Redesigning a minibinder for a Heliobacterium Spo0A homolog

A leucine on one of the target's helices, flanked by methionines and lysines, marks the site examined here. The target is the stage 0 sporulation protein A homolog from Heliobacterium, possibly just one domain of it, and the binder has 66 residues.

Target: MGTSSDKKSENGKTIIQTDNSSVTVLLVEDNLMNQKLMKILLNKLGYKVDCVNNGLESLTAVTEHQYSLILMDIQMPIMDGLEATRNIRKNEHQYVKNTPIIAVSANRMDEYRDRCFAAGMNDYISKPIEIDELKTKLNYFLSKNCA

Starting binder: GSSSEFDEALKEFRELLKENGLAEWEIAQEFIEVFEEAKEEGITDSEQVFSMMKNFYKLLKEDADD

Folding the sequences together gives this model.
């Protein structure tokens, strides 16, 4: 969660609730069909979703909207997910710099996973995506723990 | 065969939804529409599309049962 991540509520009204409708996920995916399917799935899980088509668009999106988490496909045209992540981690704003990023990749080799973490990603999901793994990782980073 | 395998998977998916009382759920219809669009676009050999059918059914089943 970055250097300043703290689950503590600040001054009362940080809503740490199960109502995921206040959480917006940025989906960075160049395949339109995968965007549609993932958006429906994430909406069913209770998340609002914005979609962009490549890493370059993700850099613009994070300056225009505050996202709770980014699902970043790695292999994309124009700017891949590794380069996008490196640029996000250099952002001057802490909330952007520290946004959780989960890599989504067809490559399952440990070496590729290491490159994702070295670029500044927080976790990694292999395609094809399994719903139980996705739910577990989303819950972990989006933190609904009030206890 | 990828195209005929996709058609069989989609039929089975529709039947599973119907057998479990999920076929009339609006979100189930949204998924069906996207899967039909994938078929029309020739994306019948996509491992990810097959995986999403399974993911969606599992998610709806959990809502219905639990």
């Amino acid at each position: 969660m970055g250097t300043s991540s703290d689950k503590k509520s600040e001054n009362g009204k940080t809503i740490i609730q199960t109502d995921n409708s206040s959480v917006t996920v940025l989906l960075v995916e160049d395949n339109l069909m995968n965007q549609k399917l993932m958006k429906i799935l994430l909406n069913k899980l209770g998340y609002k979703v914005d979609c962009v088509n490549n890493g370059l668009e993700s850099l613009t999106a994070v300056t225009e909207h505050q996202y709770s988490l980014i699902l970043m496909d790695i292999q994309m045209p124009i700017m891949d997910g590794l380069e996008a992540t490196r640029n996000i981690r250099k952002n001057e704003h802490q909330y952007v710099k520290n946004t959780p990023i989960i890599a989504v990749s067809a490559n399952r080799m440990d070496e590729y996973r290491d490159r994702c973490f070295a670029a500044g990603m927080n976790d990694y999901i292999s395609k094809p995506i399994e719903i139980d793994e996705l739910k577990t990782k989303l819950n972990y980073f989006l933190s609904k723990n009030c206890a | 065969g990828s195209s005929s395998e996709f058609d069989e998977a989609l039929k089975e998916f529709r039947e599973l939804l119907k057998e479990n009382g999920l076929a009339e759920w609006e979100i189930a219809q949204e998924f069906i529409e996207v899967f039909e669009e994938a078929k029309e676009e020739g994306i019948t050999d996509s491992e990810q599309v097959f995986s999403m059918m399974k993911n969606f059914y599992k998610l709806l089943k959990e809502d219905a049962d639990d």

Every structure and binding outcome here is computed, and none comes from the lab.

The binder lays its second and third helices across that leucine, L37, and its neighbors. Each candidate carries swaps made on the incumbent, the best design so far. Swapped residues are always the binder's, and the residues they touch are the target's.

1. Binder N55 hydrogen-bonds to the backbone of target I129 and I131, while L60 grazes K44. N to W at position 55 with L to E at position 60: keep or toss? Toss; predicted binding worsens. No reliable pose emerges. Tryptophan probably cannot reproduce the small amide's backbone bonds, though either swap could be responsible.

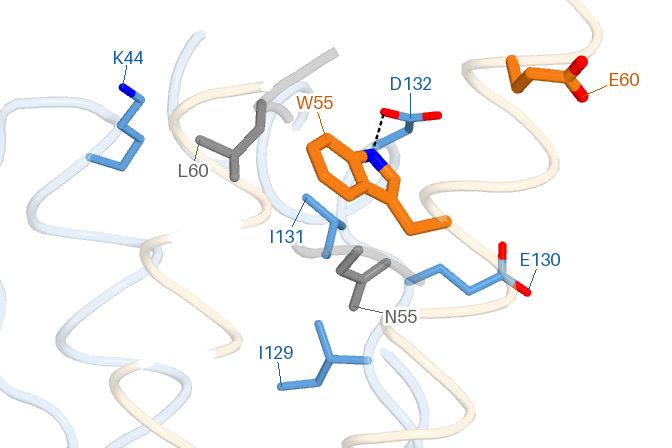
N to W at 55 and L to E at 60 near target K44 and I129 to D132, with old side chains gray, new ones orange and target residues blue. Each close-up shows one of several predicted models, with close polar atoms joined by dashes; the text goes by what most predictions agree on, which may be fewer bonds.

2. M52 rests against target L37, M38 and L41. With M to D at position 52 and L to V at position 60, is the candidate a stronger or weaker binder? Neither; it is predicted about on par, and the incumbent stays. D52 touches only L37, V60 still grazes K44, and binder E30 gains contact with I40. Methionine's reach seems dispensable.

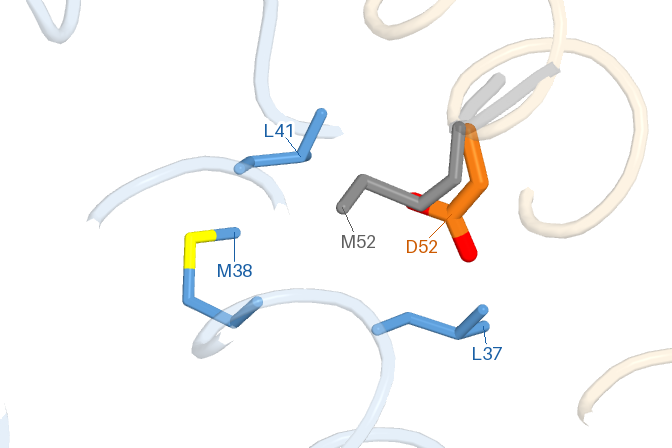
M to D at 52, with target L37, M38 and L41.

3. F31 covers target L37, I40 and L41, and A38 meets M33. Which way does affinity move with F to M at position 31 and A to P at position 38? Sharply downward in the prediction, with no trustworthy pose. Losing the ring may weaken packing, and proline may disrupt the second helix.

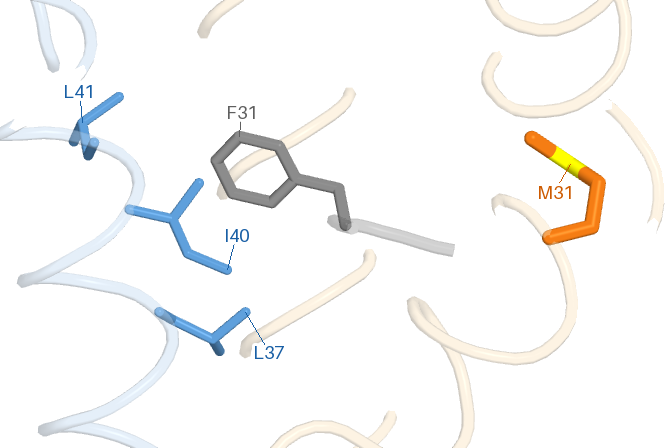
F to M at 31, overlaid on the earlier pose, with target L37, I40 and L41.

4. V34 nestles among target M33, K36 and L37. Is V to I at position 34, together with M to L at position 52 beside L37, M38 and L41, beneficial, detrimental or neutral? Detrimental, the model predicts. The pose is uncertain, leaving the cause open, but conservative hydrophobic swaps may still change shape enough to matter.

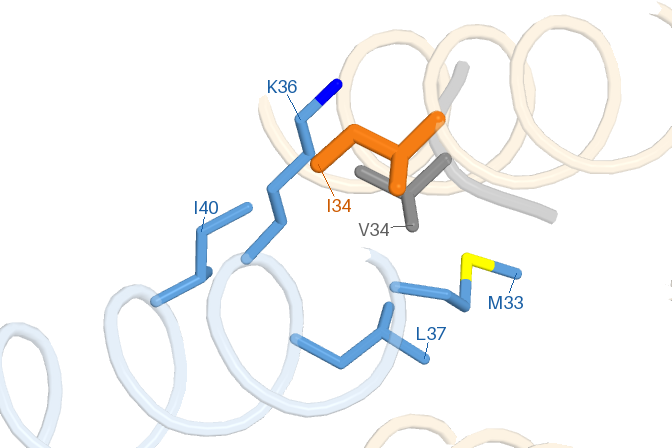
V to I at 34, with target M33, K36, L37 and I40.

5. E37 forms a salt bridge with target K36 and, like A38, touches M33. Do E to W at position 37 and A to M at position 38 hurt or help? They hurt predicted binding badly, and the binder cannot be placed confidently. The swaps remove a complementary charge and add bulk that may crowd M33.

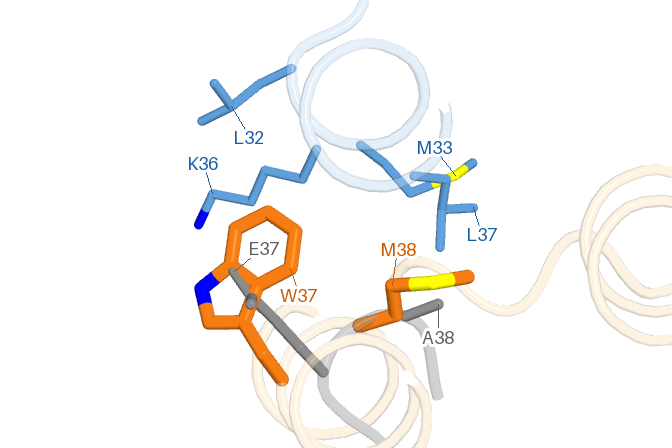
E to W at 37 and A to M at 38, with target L32, M33, K36 and L37.

6. S51 touches target P128 and bonds to the I129 backbone, while L59 leans on K44 and L45. Is binding lower or higher after S to N at position 51 and L to D at position 59? Lower, as computed, with no dependable pose. Aspartate probably suits the greasy L45 poorly, and asparagine may not match serine's bonding geometry.

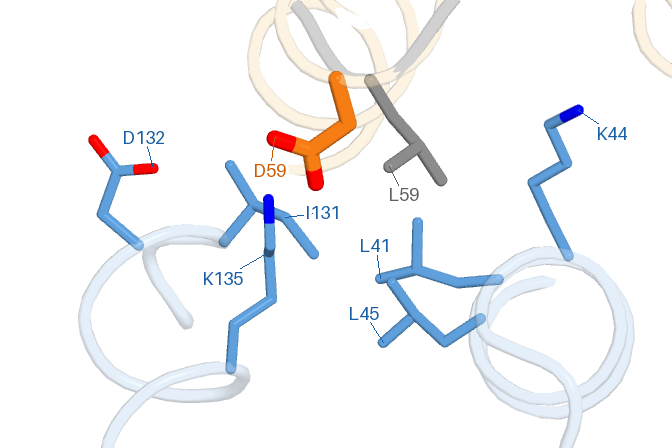
L to D at 59, overlaid on the earlier pose, with target L41, K44, L45, I131, D132 and K135.

7. E37 still pairs with target K36, and L60 skims K44. Keep or toss E to Y at position 37 with L to N at position 60? Toss; modelled binding worsens greatly. Without a credible pose, the missing salt bridge is only a suspect, alongside the lost hydrophobic side chain at 60.

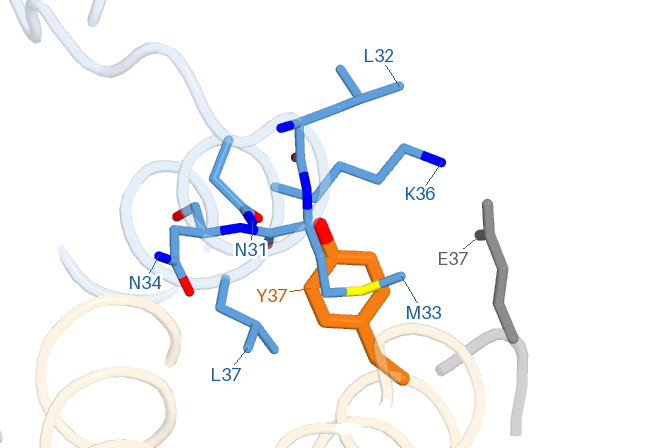
E to Y at 37, overlaid on the earlier pose, with target N31 to N34, K36 and L37.

8. E30 brushes target I40, near where E37 meets K36. Do E to Q at position 30 and E to R at position 37 make a stronger or weaker binder? Weaker, by prediction, and the pose is unresolved. Arginine would set a positive charge beside K36, plausibly turning attraction into repulsion.

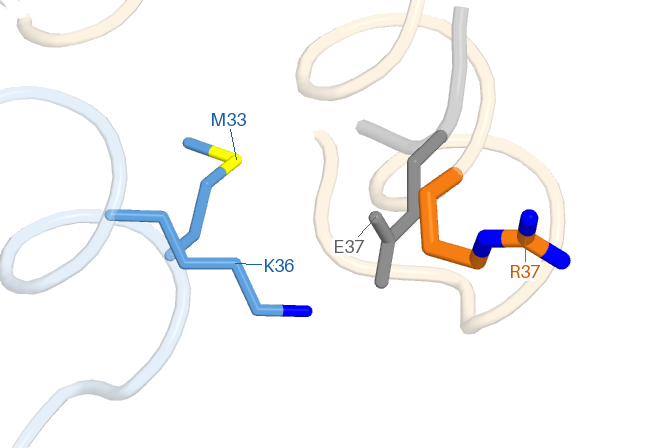
E to R at 37, with target M33 and K36.

9. F35 and M52 both press on target L37, with M52 also reaching M38 and L41. Where does affinity go with F to V at position 35 and M to N at position 52? Far upward in the prediction, making this the incumbent. V35 only grazes L37, N52 touches L37 and L41, and binder Q48 gains P128. Smaller side chains may let the helices settle better, though neither swap can claim the credit alone.

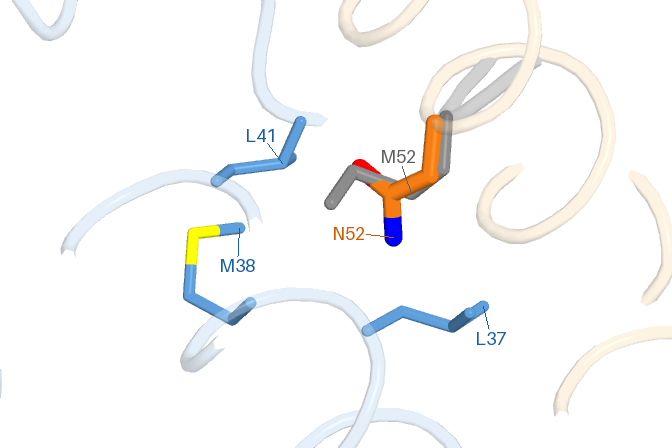
M to N at 52, with target L37, M38 and L41.

10. D45, in a binder loop, lightly touches target N31 and N34, while N52 sits on L37 and L41. Which label fits D to K at position 45 with N to R at position 52: beneficial, detrimental or neutral? Strongly detrimental, as modelled, with no reliable pose. Arginine may be too long for this spot, and both swaps add positive charge near a lysine-rich surface.

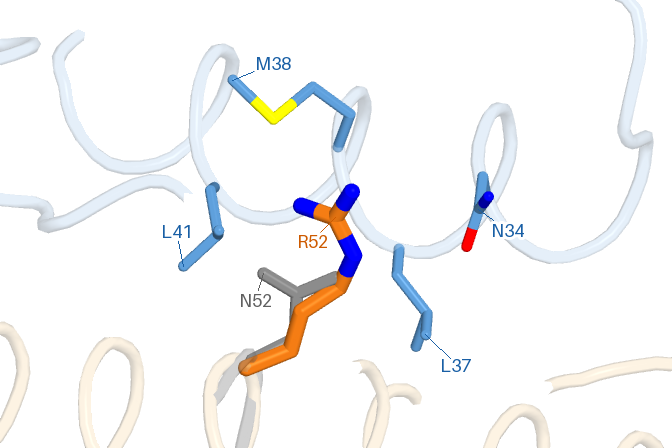
N to R at 52, with target N34, L37, M38 and L41.

11. L60 skims target K44, and the terminal D66 makes no lasting contact. Do L to I at position 60 and D to Q at position 66 hurt or help? They help predicted binding, and both are carried forward. I60 still skims K44 and Q66 stays free, so the contacts do not explain the gain.

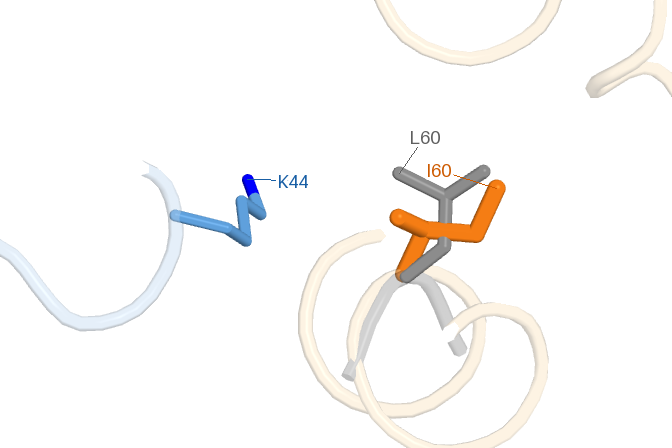
L to I at 60, with target K44.

12. F31 lies on target L37 and I40, and F56 on I40 and L41. Is binding lower or higher after F to Y at position 31 and F to A at position 56? Much lower, the model predicts, offering no firm pose. Alanine probably leaves a hollow over the hydrophobic patch, while tyrosine may bury an unpartnered hydroxyl.

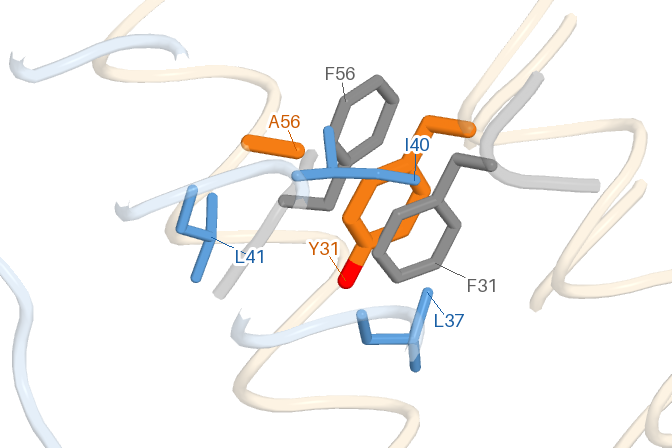
F to Y at 31 and F to A at 56, with target L37, I40 and L41.

13. E41 just reaches target M33, and V49 rests on L37. E to D at position 41 with V to N at position 49: keep or toss? Toss; computed binding worsens. D41 loses steady contact and N49 only brushes L37. Binder N52 gains a hydrogen bond to N34 but leaves L41, a trade that may not repay the lost packing.

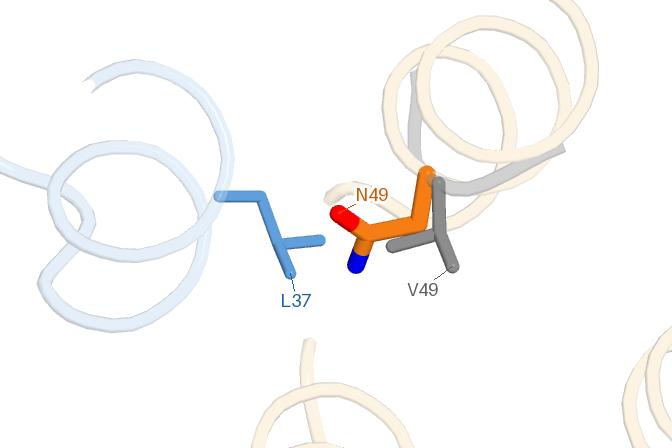
V to N at 49, with target L37.

14. W25 has no stable contact, E47 grazes target P128, and N55 touches L41 while bonding to the I129 and I131 backbone. Is the candidate stronger or weaker with W to D at position 25, E to D at position 47 and N to E at position 55? Far weaker, by prediction, with an uncertain pose. Glutamate cannot donate a hydrogen bond as asparagine does, a plausible but unisolated cause.

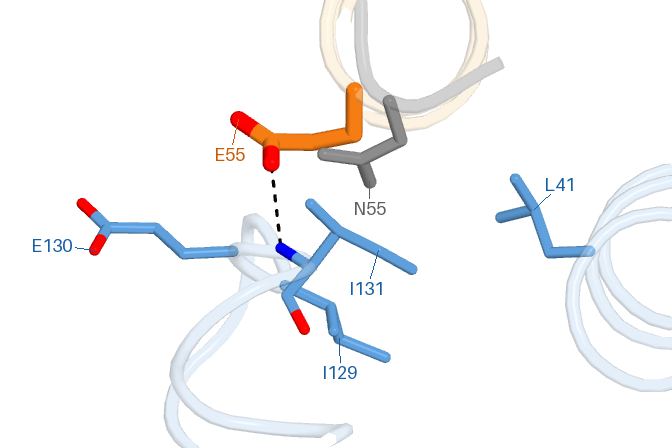
N to E at 55, with target L41, I129, E130 and I131.

15. I27 lies against target I40 and K44, I43 makes no steady contact, and N52 touches L37 and L41. Which way does affinity move with I to S at position 27, I to T at position 43 and N to D at position 52? Upward, as predicted, and all three enter the incumbent. S27 grazes K44, T43 brushes N31 and M33, and D52 retains both leucines. Binder F56 gains packing on K44 as D63 loses it. This rearrangement may contribute, but no single swap stands out.

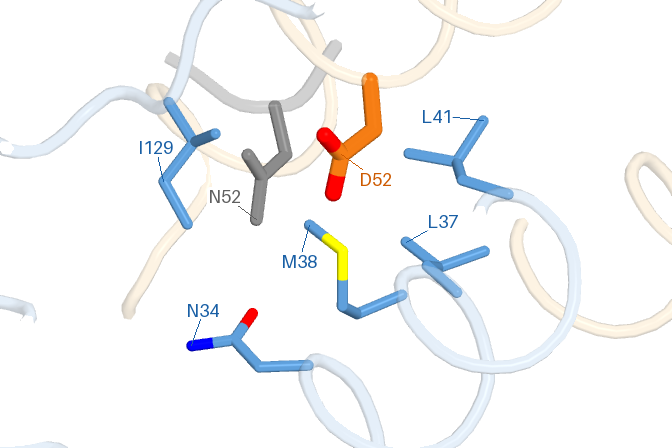
N to D at 52, with target N34, L37, M38, L41 and I129.

16. E26 makes no lasting contact, whereas L59 spans target L41, K44, L45 and I131. Are E to K at position 26 and L to V at position 59 beneficial, detrimental or neutral? Very detrimental, in the model. K26 stays free, V59 misses L41, and the pose shifts. Binder D45 and Q48 lose hydrogen bonds to N34 and I129, and S51 leaves P128. Valine may be too short to hold the helix in position.

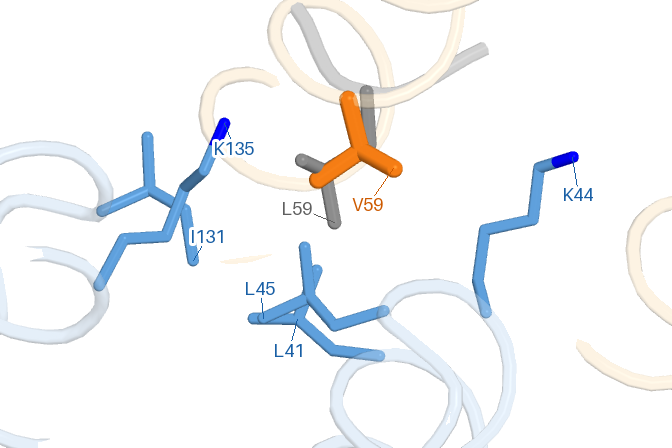
L to V at 59, with target L41, K44, L45, I131 and K135.

17. S27 grazes target K44, F31 covers L37 and I40, and D45 hydrogen-bonds to N34. Do S to E at position 27, F to L at position 31 and D to E at position 45 hurt or help? They are predicted to hurt greatly. E27 brushes I40 and L31 keeps its partners, but E45 loses N34. Binder S51 and L59 also leave P128 and L41, respectively. The longer acid and smaller hydrophobe may each loosen the fit.

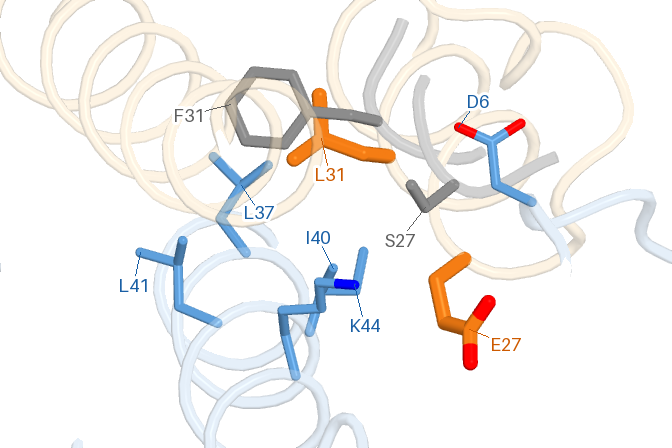
F to L at 31 and S to E at 27, with target D6, L37, I40, L41 and K44.

18. V34 touches target M33, K36, L37 and I40, E37 pairs with K36, and E47 skims P128. Is binding lower or higher after V to M at position 34, E to H at position 37 and E to A at position 47? Far lower, as computed. M34 and A47 keep their partners, but H37 lacks the salt bridge, the pose moves, and binder E30 leaves I40. Every replacement of E37 has accompanied a loss, suggesting its charge matters.

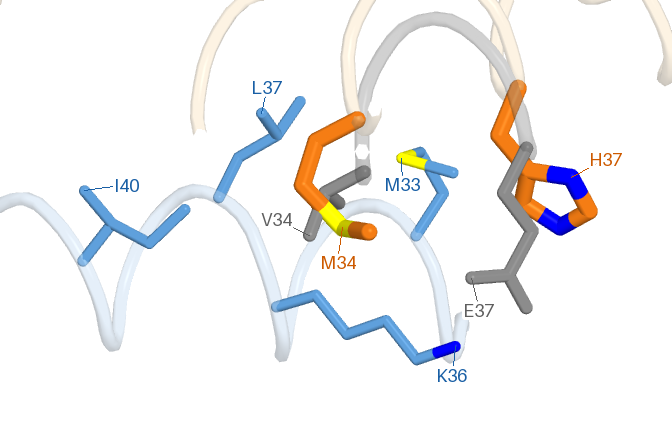
V to M at 34 and E to H at 37, with target M33, K36, L37 and I40.

19. W25 has no steady partner, while F56 lies across target I40, L41 and K44. Keep or toss W to L at position 25 with F to Y at position 56? Toss; predicted binding worsens. L25 stays free and Y56 loses K44, although binder K58 gains a salt bridge to E130. The hydroxyl may disturb the ring's packing, or W25 may matter indirectly.

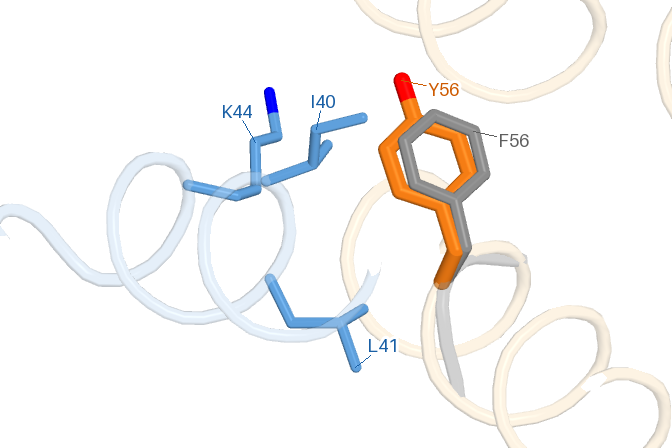
F to Y at 56, with target I40, L41 and K44.

The best design is candidate 15, with a confidently modelled interface and far better predicted binding than the start. It carries the new residues S27, V35, T43, D52, I60 and Q66.

Final binder: GSSSEFDEALKEFRELLKENGLAEWESAQEFIEVVEEAKEEGTTDSEQVFSDMKNFYKLIKEDADQ

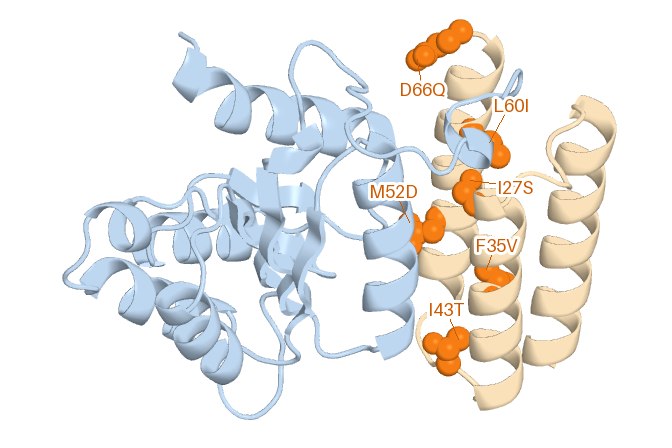
The final complex, with the target pale blue, the binder pale orange and side chains differing from the start as orange spheres.

Because swaps always came in groups, the lesson for any one position is an inference. The predictions favor a fitted hydrophobic cover over target M33, L37, I40, L41 and L45: phenylalanines at binder positions 31 and 56, valines at 34 and 49, alanine at 38 and leucine at 59. More bulk is not automatically better, since the best design has valine at 35 and a short polar residue at 52.

Around that cover, the predictions favor N55, S51 and Q48 bonding to the target backbone at I129 or I131, and D45 bonding to N34. Binder E37 pairs with target K36, while K58, E62 and D63 pair with D132, K135 and K44, respectively, although those three were never varied. They argue against replacing the acid at 37 or the amide at 55, putting arginine at 52, shortening the leucine at 59, or shrinking or adding hydroxyls to the two phenylalanines.